# An antibody Fv against the helical face of a HEAT repeat protein

The surface covered by this antibody Fv was a mostly helical patch on a HEAT repeat domain-containing protein from a Gemmatimonadota bacterium, where leucines lay among lysines and arginines. All structures and outcomes here were computed rather than measured, with each effect reflecting how a structure-predicting model rated the interface.

Target sequence: MSRAFIKEDHDEPTPKYQLPDPESSYYKEAAAWALIQGADQGDSRSAELATSYRWGDPTLASCVLSILKEAETSGEDRVAQLARRFLKATRQSESP

Starting Fv: VH: QVQLQQSRAELARPGASVKMSCKASGYTFTYNYMQWVKQRPGQALEWIGYIDFDDDERKNNQKFKDKATLTADKSSSTAYMQLSSLTSDDSAVYYCAREDFLTEYWGQGTTLTVSS VL: DIVLTQSPAILSVTPGDSVSLSCRASQSISYDLHWYQQRSHESPRLLITYANELQSGIPSRFSGNGSGTDFTLNINSVETEDFGMYFCQQRLNGIITFGGGTKLEIK

Modelled complex:
């Protein structure tokens, strides 16, 4: 019953990242988390494509700093490590 | 308690070189990034460059490219800056500073006086 | 290169006054603007990162705002320990520049 032979003909895959409307005031925060998630999974490119932000984008720096503060308080060492790598990248990027 | 201890004041003649140090103590960081800053008396802060202890990445202010050489010894947690071909314009206080994005620590400064 | 212009150069106030210090960047630096305090004969101290993120241990009378090219440091009810120099700094792409400073002095 749950696996009927007629299935919906969709080319839309399930989104890897849960992102709000790009016009949302929360979009940058969600994008920062998605970039951290992508890096943790070894797939930063998928997060960059989904969010339209590149790793080390300085416009996300304050969001990533907030992530770092929370991760340090909660003992989330991997998240803290990735947040620091992001913040370091905001200072080492060559501007085009 | 995190501390950055800088080497003592230097008196030098024009044309000489000096090497000053900045020793970090009292912490364990997974990230080792040291900045150097110049301040002449009564003037603004001027960035010289940085060095990352972990991967030896460096970046200098172009103004100081031929003036300042940054090195580091990770085993002793010590950063060094050598200033060459000294002139009176090099007379200043030089600071090291270190950060981990949540906190920032500054050394006490090393005064360099260049006089003939 | 990005130039940071601070104004006023000198601000004379009485303790208890509220003040605003300005920093203008020659091109957009997004939120990559940081504020430092330097008291006489001391090393600089970081007050605010990324325009508005107050550092741990810094009194809540300090605050920052702005983005792009125009930034402000606010000090509500200035206290005697607040007198000294204030510098803004930008770090975009790892190239650091400082503003010329604002001297906050007692009237």
């Amino acid at each position: 019953m749950s696996r009927a032979f007629i299935k919906e003909d969709h080319d839309e895959p399930t989104p890897k990242y849960q992102l709000p409307d790009p016009e949302s005031s929360y979009y940058k925060e969600a994008a920062a988390w998605a970039l951290i998630q992508g890096a943790d999974q070894g797939d930063s490119r998928s997060a960059e494509l989904a969010t339209s932000y590149r790793w080390g984008d300085p416009t996300l720096a304050s969001c990533v700093l907030s992530i770092l503060k929370e991760a340090e308080t909660s003992g989330e060492d991997r998240v803290a490590q990735l947040a620091r790598r992001f913040l370091k990248a905001t200072r080492q990027s060559e501007s085009p | 308690q995190v501390q950055l201890q800088q080497s003592r004041a230097e008196l030098a003649r024009p044309g000489a070189s000096v090497k000053m140090s900045c020793k970090a103590s009292g912490y364990t960081f997974t990230y080792n990034y040291m900045q150097w800053v110049k301040q002449r008396p009564g003037q603004a802060l001027e960035w010289i460059g940085y060095i990352d202890f972990d991967d030896d990445e460096r970046k200098n202010n172009q103004k100081f490219k031929d003036k300042a050489t940054l090195t580091a010894d990770k085993s002793s947690s010590t950063a060094y800056m050598q200033l060459s071909s000294l002139t009176s314009d090099d007379s200043a206080v030089y600071y090291c500073a270190r950060e981990d994005f949540l906190t920032e620590y500054w050394g006490q400064g090393t005064t360099l006086t260049v006089s003939s | 290169d990005i130039v940071l212009t601070q104004s006023p150069a000198i601000l004379s106030v009485t303790p208890g006054d509220s003040v605003s210090l300005s920093c203008r960047a020659s091109q957009s630096i997004s939120y990559d603007l940081h504020w430092y305090q330097q008291r006489s004969h001391e090393s600089p101290r970081l007050l605010i990162t990324y325009a508005n993120e107050l550092q741990s241990g810094i009194p809540s009378r300090f605050s920052g705002n702005g983005s792009g090219t125009d930034f402000t440091l606010n000090i509500n009810s200035v206290e005697t320990e607040d007198f000294g120099m204030y510098f803004c700094q930008q770090r975009l792409n790892g190239i650091i520049t400082f503003g010329g400073g604002t001297k906050l002095e007692i009237k």

Numbering ran sequentially along each chain, without an antibody numbering scheme. The patch comprised two stretches of the target, P58 to E72 and R84 to S95, and the binder's CDR-H3 loop reached both. Each step edited the baseline, meaning the best design so far, and was compared with it.

## The CDR3 loops and their neighbours

Step 1 combined heavy-chain E99L with light-chain G94A and gave a large predicted loss. E99 had formed a salt bridge with target R91, while G94 had made a backbone-to-backbone hydrogen bond with the same arginine. Afterwards the model could not place the binder reliably. Leucine removed a charge and alanine may have constrained the backbone, but their effects could not be separated.

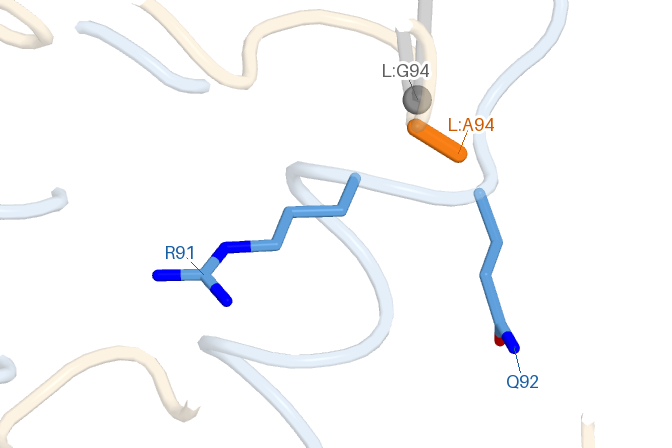
Light-chain G94A is overlaid on the earlier pose beside target R91 and Q92, with the old side chain gray, the new one orange and target residues blue. Throughout, dashed lines are the polar contacts of just the one model drawn; the description keeps to bonds found in a majority of the models.

In step 2, light-chain S30W made the design much less likely to bind, by the model. This CDR-L1 serine had only grazed target P58 and T59, and the variant had no dependable binding position. Tryptophan's double ring may have been too bulky for that edge of the site.

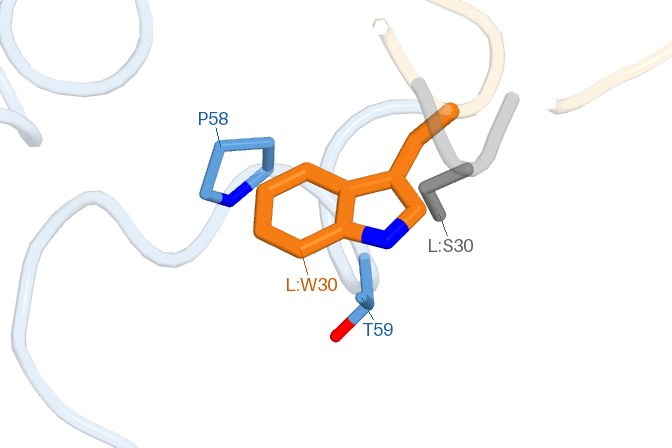
Light-chain S30W is shown with target P58 and T59.

Heavy-chain L102F, in step 3, was predicted to be severely damaging. The leucine had rested against target L68, K69 and E72, and with phenylalanine the docking became uncertain. Both side chains are hydrophobic, so the difficulty was probably one of size or shape.

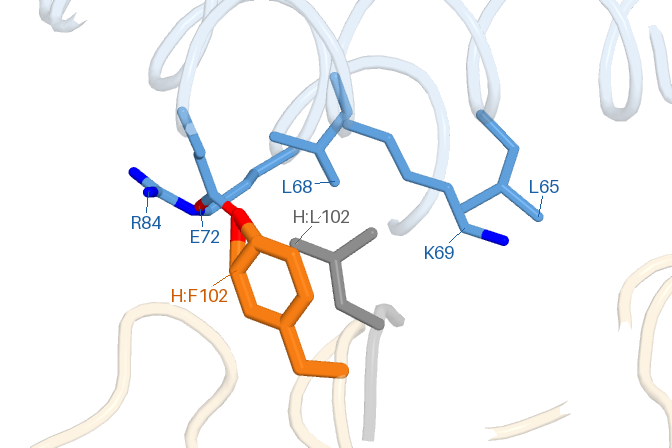
Heavy-chain L102F appears among target L65, L68, K69, E72 and R84.

Step 4 paired heavy-chain D100G and F101Y, and the result was expected to be a far weaker binder. D100 had held target R84 through a salt bridge, a backbone hydrogen bond and close packing, while F101 had lain against target R84, L87, K88 and R91. No trustworthy pose remained. The missing charge, a looser backbone or the added hydroxyl could each have been responsible.

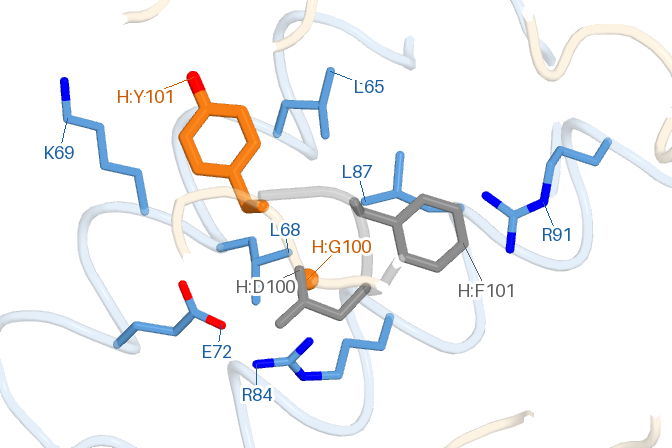
Heavy-chain D100G and F101Y are drawn with nearby target residues, including R84, L87 and R91.

## Across the heavy-chain loops

Step 5, heavy-chain D52G, brought a steep predicted loss. The CDR-H2 aspartate had formed a salt bridge with target K88, and without it the binder's placement was unresolved. Heavy-chain D55, which had paired with the same lysine, was apparently not enough to compensate, although glycine may also have loosened the loop.

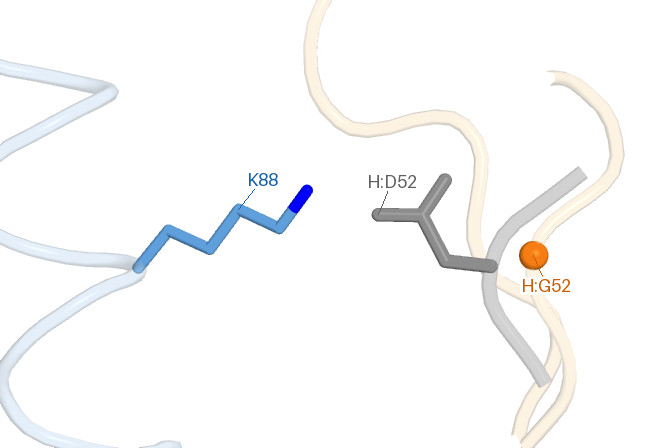
Heavy-chain D52G is superimposed on the earlier pose near target K88.

Heavy-chain Y31H was predicted to be tolerated in step 6, with no clear change. Neither ring made steady contact with the target from this CDR-H1 position, which may explain the indifference. Heavy-chain Y33 gained a hydrogen bond to target Q92, but the edit was not carried forward.

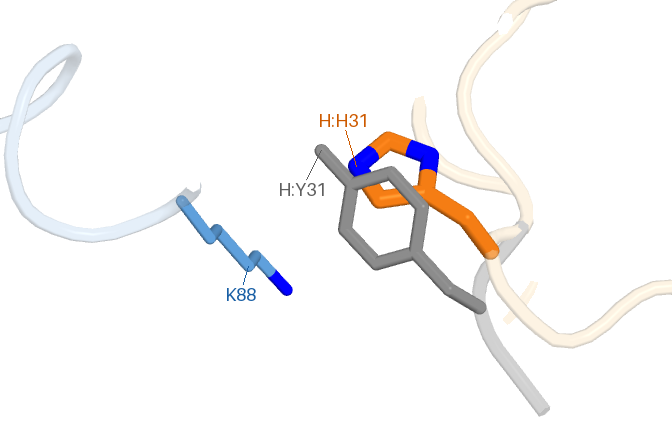
Heavy-chain Y31H is shown with target K88.

With heavy-chain F101V in step 7, the Fv was expected to be a much weaker binder. The phenylalanine's broad contact with target R84, L87, K88 and R91 gave way to an uncertain pose. An aromatic ring can cover both a leucine and the hydrocarbon stems of basic side chains, and valine was probably too short to do so.

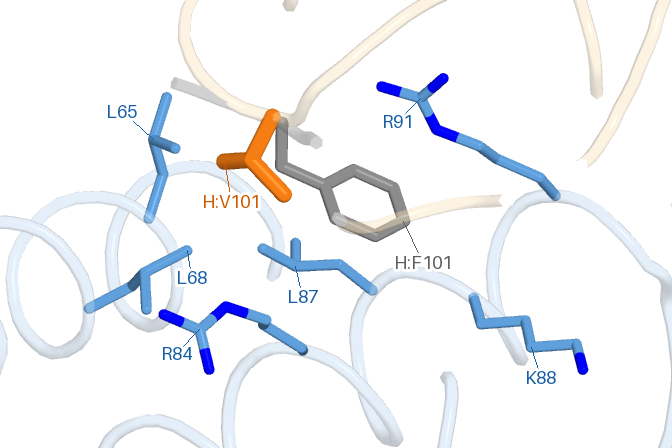
Heavy-chain F101V appears with target L65, L68, R84, L87, K88 and R91.

Step 8 introduced heavy-chain L102I, at a large predicted loss. Where leucine had fitted against target L68, K69 and E72, its isomer left the model without a convincing complex. Isoleucine branches closer to the backbone, which suggested that shape mattered here even at constant size.

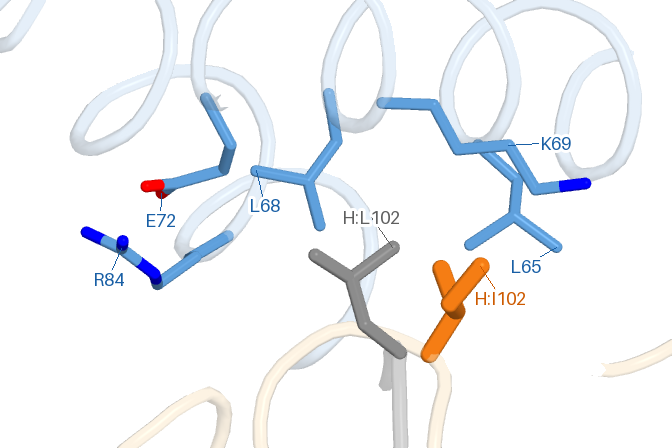
Heavy-chain L102I is drawn beside target L65, L68, K69, E72 and R84.

In step 9, heavy-chain E99A was predicted to be highly damaging. Alanine could not keep the salt bridge to target R91, and no reliable pose emerged. Unlike step 1, this isolated the glutamate and pointed to a need for its charge. The starting design remained the baseline.

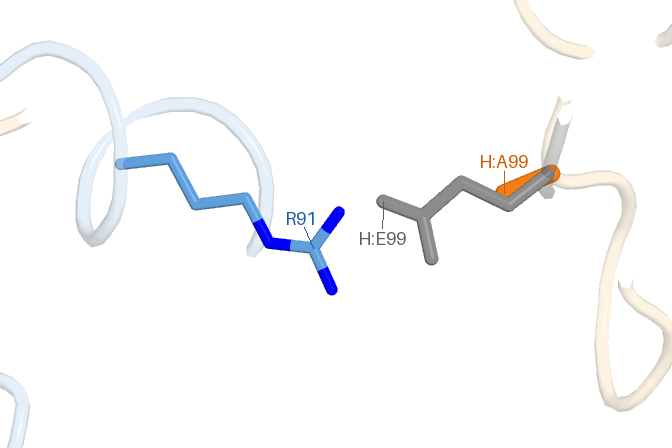
Heavy-chain E99A is laid onto the earlier pose next to target R91.

## The light-chain side and the interface rim

Light-chain E53H, in step 10, produced a predicted gain and entered the baseline. The CDR-L2 glutamate had touched target L65 and formed a salt bridge with K69. Histidine instead hydrogen-bonded to target S62, including its backbone, and to K69, while lying against L65, S66 and K69. Light-chain Y31 and Y50 also settled against target S62, although heavy-chain E57 lost its packing against target Q92. The wider fit along the helix seemed to outweigh the lost charge pair.

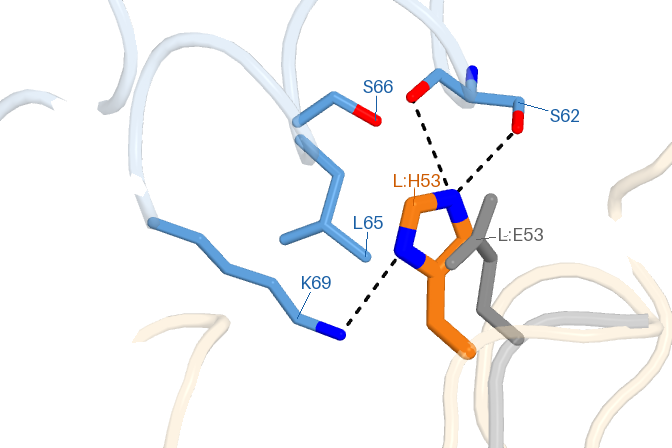
Light-chain E53H is shown with target S62, L65, S66 and K69.

Step 11 joined heavy-chain D100S to light-chain L54I, and the model judged binding far less likely. S100 lost the aspartate's salt bridge and backbone hydrogen bond to target R84, and I54 lost a faint contact with target K69. Other contacts shifted, with light-chain Y31 and Y50 leaving target S62 and heavy-chain Y33 meeting target R91. Releasing R84 was the more plausible cause, though neither edit was tested alone.

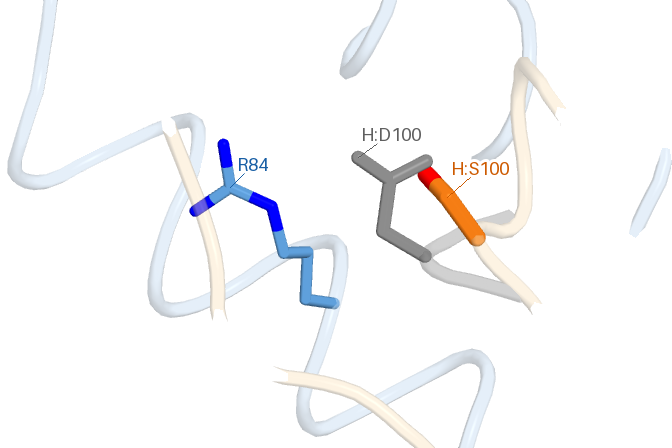
Heavy-chain D100S appears beside target R84.

Heavy-chain F29L and light-chain Y31E together left the prediction about level in step 12. Heavy-chain position 29 had no steady target contact before or after. At light-chain position 31, packing against target S62 became a hydrogen bond to it, perhaps an even exchange. The baseline stayed as it was.

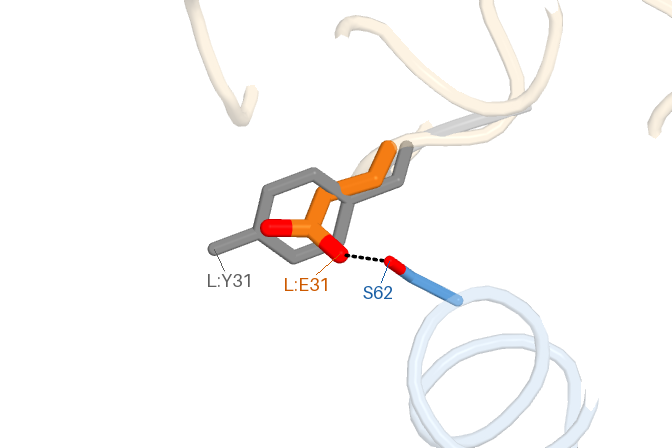
Light-chain Y31E is drawn with target S62.

Step 13 combined light-chain S30L and Y31E, a pair predicted to be advantageous, and both were carried forward. S30 had rested on target T59, whereas leucine covered P58 as well. E31 gave up the tyrosine's contact with target S62 and only brushed T59. Light-chain Y50 also left target S62, and light-chain H53 lost its bond to that residue's backbone. Given step 12, the leucine's extra nonpolar contact was the likelier source of the gain, but no variant isolated it.

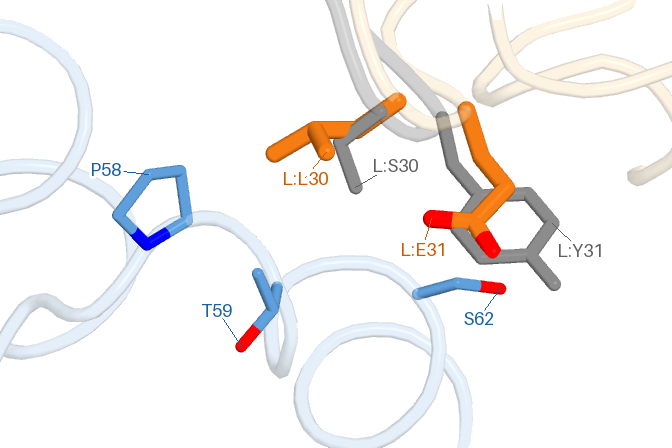
Light-chain S30L and Y31E are shown with target P58, T59 and S62.

After light-chain Y50E in step 14, the design was expected to be a far weaker binder. The tyrosine had covered target A61 and L65, and the glutamate variant could not be docked with confidence. A charged carboxylate was probably a poor substitute for a ring on this nonpolar patch.

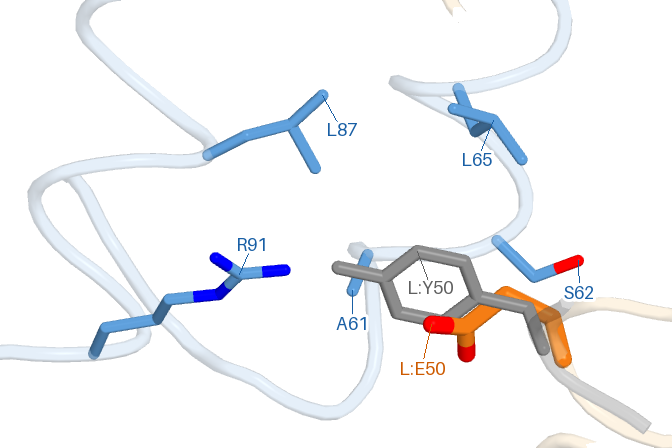
Light-chain Y50E is overlaid on the earlier pose with target A61, S62, L65, L87 and R91.

Step 15, heavy-chain T30P, made no appreciable predicted difference and was not kept. Neither threonine nor proline steadily touched the target. Heavy-chain E57 gained a hydrogen bond and packing with target Q92, so added contacts did not always mean a better prediction.

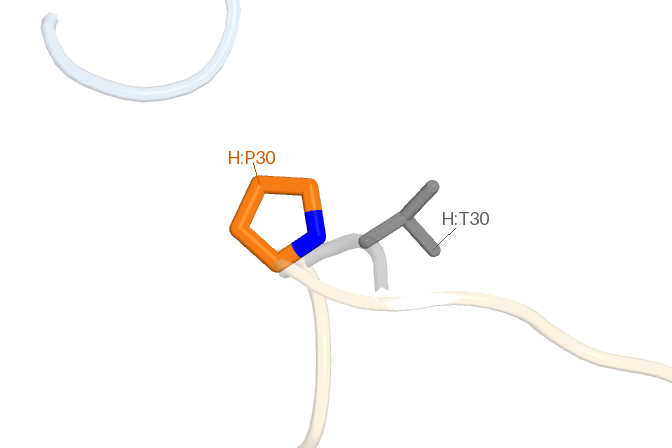
Heavy-chain T30P is shown with the old binder laid onto the new pose and no target residue near enough to draw.

In step 16, light-chain L30F and L54I were predicted to be tolerated, without a gain, and the baseline stood. Phenylalanine covered target P58 and T59 as leucine had, and position 54 still only skimmed target K69. Light-chain N93 added a backbone-to-backbone hydrogen bond with target T90. Light-chain position 30 thus appeared to have room for a single ring, in contrast to the tryptophan of step 2.

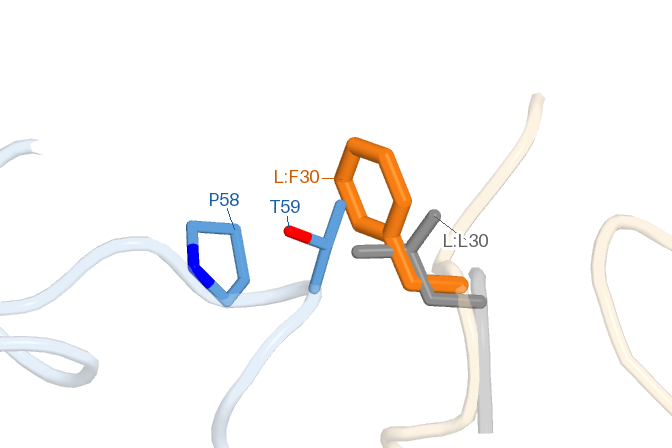
Light-chain L30F appears beside target P58 and T59.

## CDR-H3 and CDR-L3 around target R91

Step 17 coupled heavy-chain L102I with light-chain G94D, gave a predicted loss and was set aside. I102 still lay against target L68, K69 and E72. D94 kept the backbone hydrogen bond to target R91 and added packing there, while heavy-chain E57 gained a hydrogen bond to target Q92. These contacts did not explain the decline. Step 8 cast suspicion on the isoleucine, but on a different baseline.

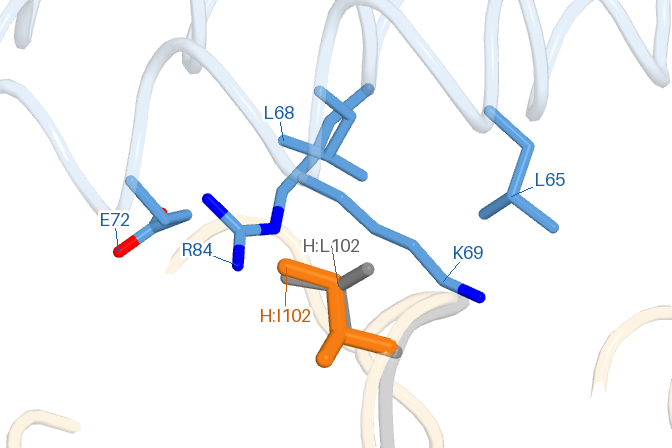
Heavy-chain L102I is shown among target L65, L68, K69, E72 and R84.

Light-chain I96F, in step 18, made the Fv more likely to bind, by the model, and was kept. Isoleucine had made no steady target contact, whereas phenylalanine reached target R91. Packing also appeared between heavy-chain D100 and target R84, and between light-chain Y50 and target S62. The ring plausibly filled space beside the arginine, whose flat, charged end often sits well against aromatic faces.

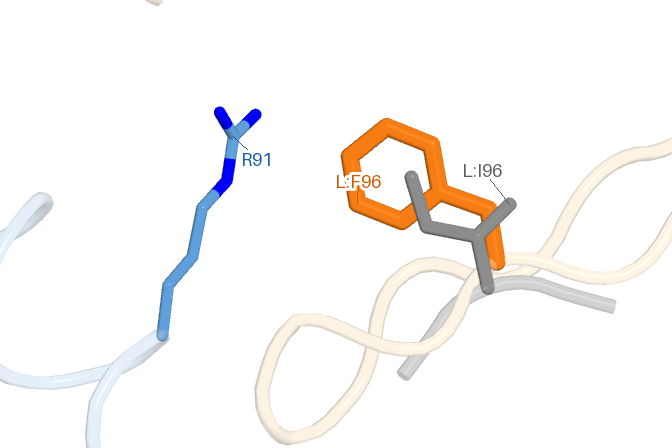
Light-chain I96F is drawn with target R91.

## The whole interface

The best design came from step 18 and carried light-chain S30L, Y31E, E53H and I96F, with the heavy chain unchanged. It was expected to be a much stronger binder than the start, and its interface was modelled with confidence.

Final Fv: VH: QVQLQQSRAELARPGASVKMSCKASGYTFTYNYMQWVKQRPGQALEWIGYIDFDDDERKNNQKFKDKATLTADKSSSTAYMQLSSLTSDDSAVYYCAREDFLTEYWGQGTTLTVSS VL: DIVLTQSPAILSVTPGDSVSLSCRASQSILEDLHWYQQRSHESPRLLITYANHLQSGIPSRFSGNGSGTDFTLNINSVETEDFGMYFCQQRLNGIFTFGGGTKLEIK

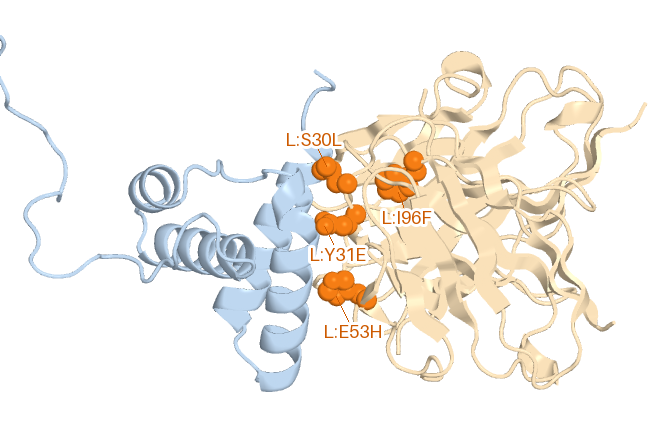
The whole final complex is shown with the target pale blue, the binder pale orange and side chains that differ from the start as orange spheres.

The predictions favored acidic side chains opposite the target's basic ones: heavy-chain D52 at target K88, supported by heavy-chain D54 and D55, heavy-chain E99 at target R91, and probably heavy-chain D100 at target R84. Beside these, they favored phenylalanine at heavy-chain 101 and leucine specifically at heavy-chain 102.

On the light chain, they favored tyrosine at 50 over target A61 and L65, a hydrogen-bonding histidine at 53 near target S62, and phenylalanine at 96 against target R91. Leucine or phenylalanine suited light-chain 30, opposite target P58 and T59, at least alongside light-chain E31.

They argued against removing the tested heavy-chain acids, shrinking heavy-chain F101, reshaping heavy-chain L102, or placing glutamate at light-chain 50 or tryptophan at light-chain 30. The predicted gains came from preserving the heavy-chain contacts while extending the light chain's fit to the target.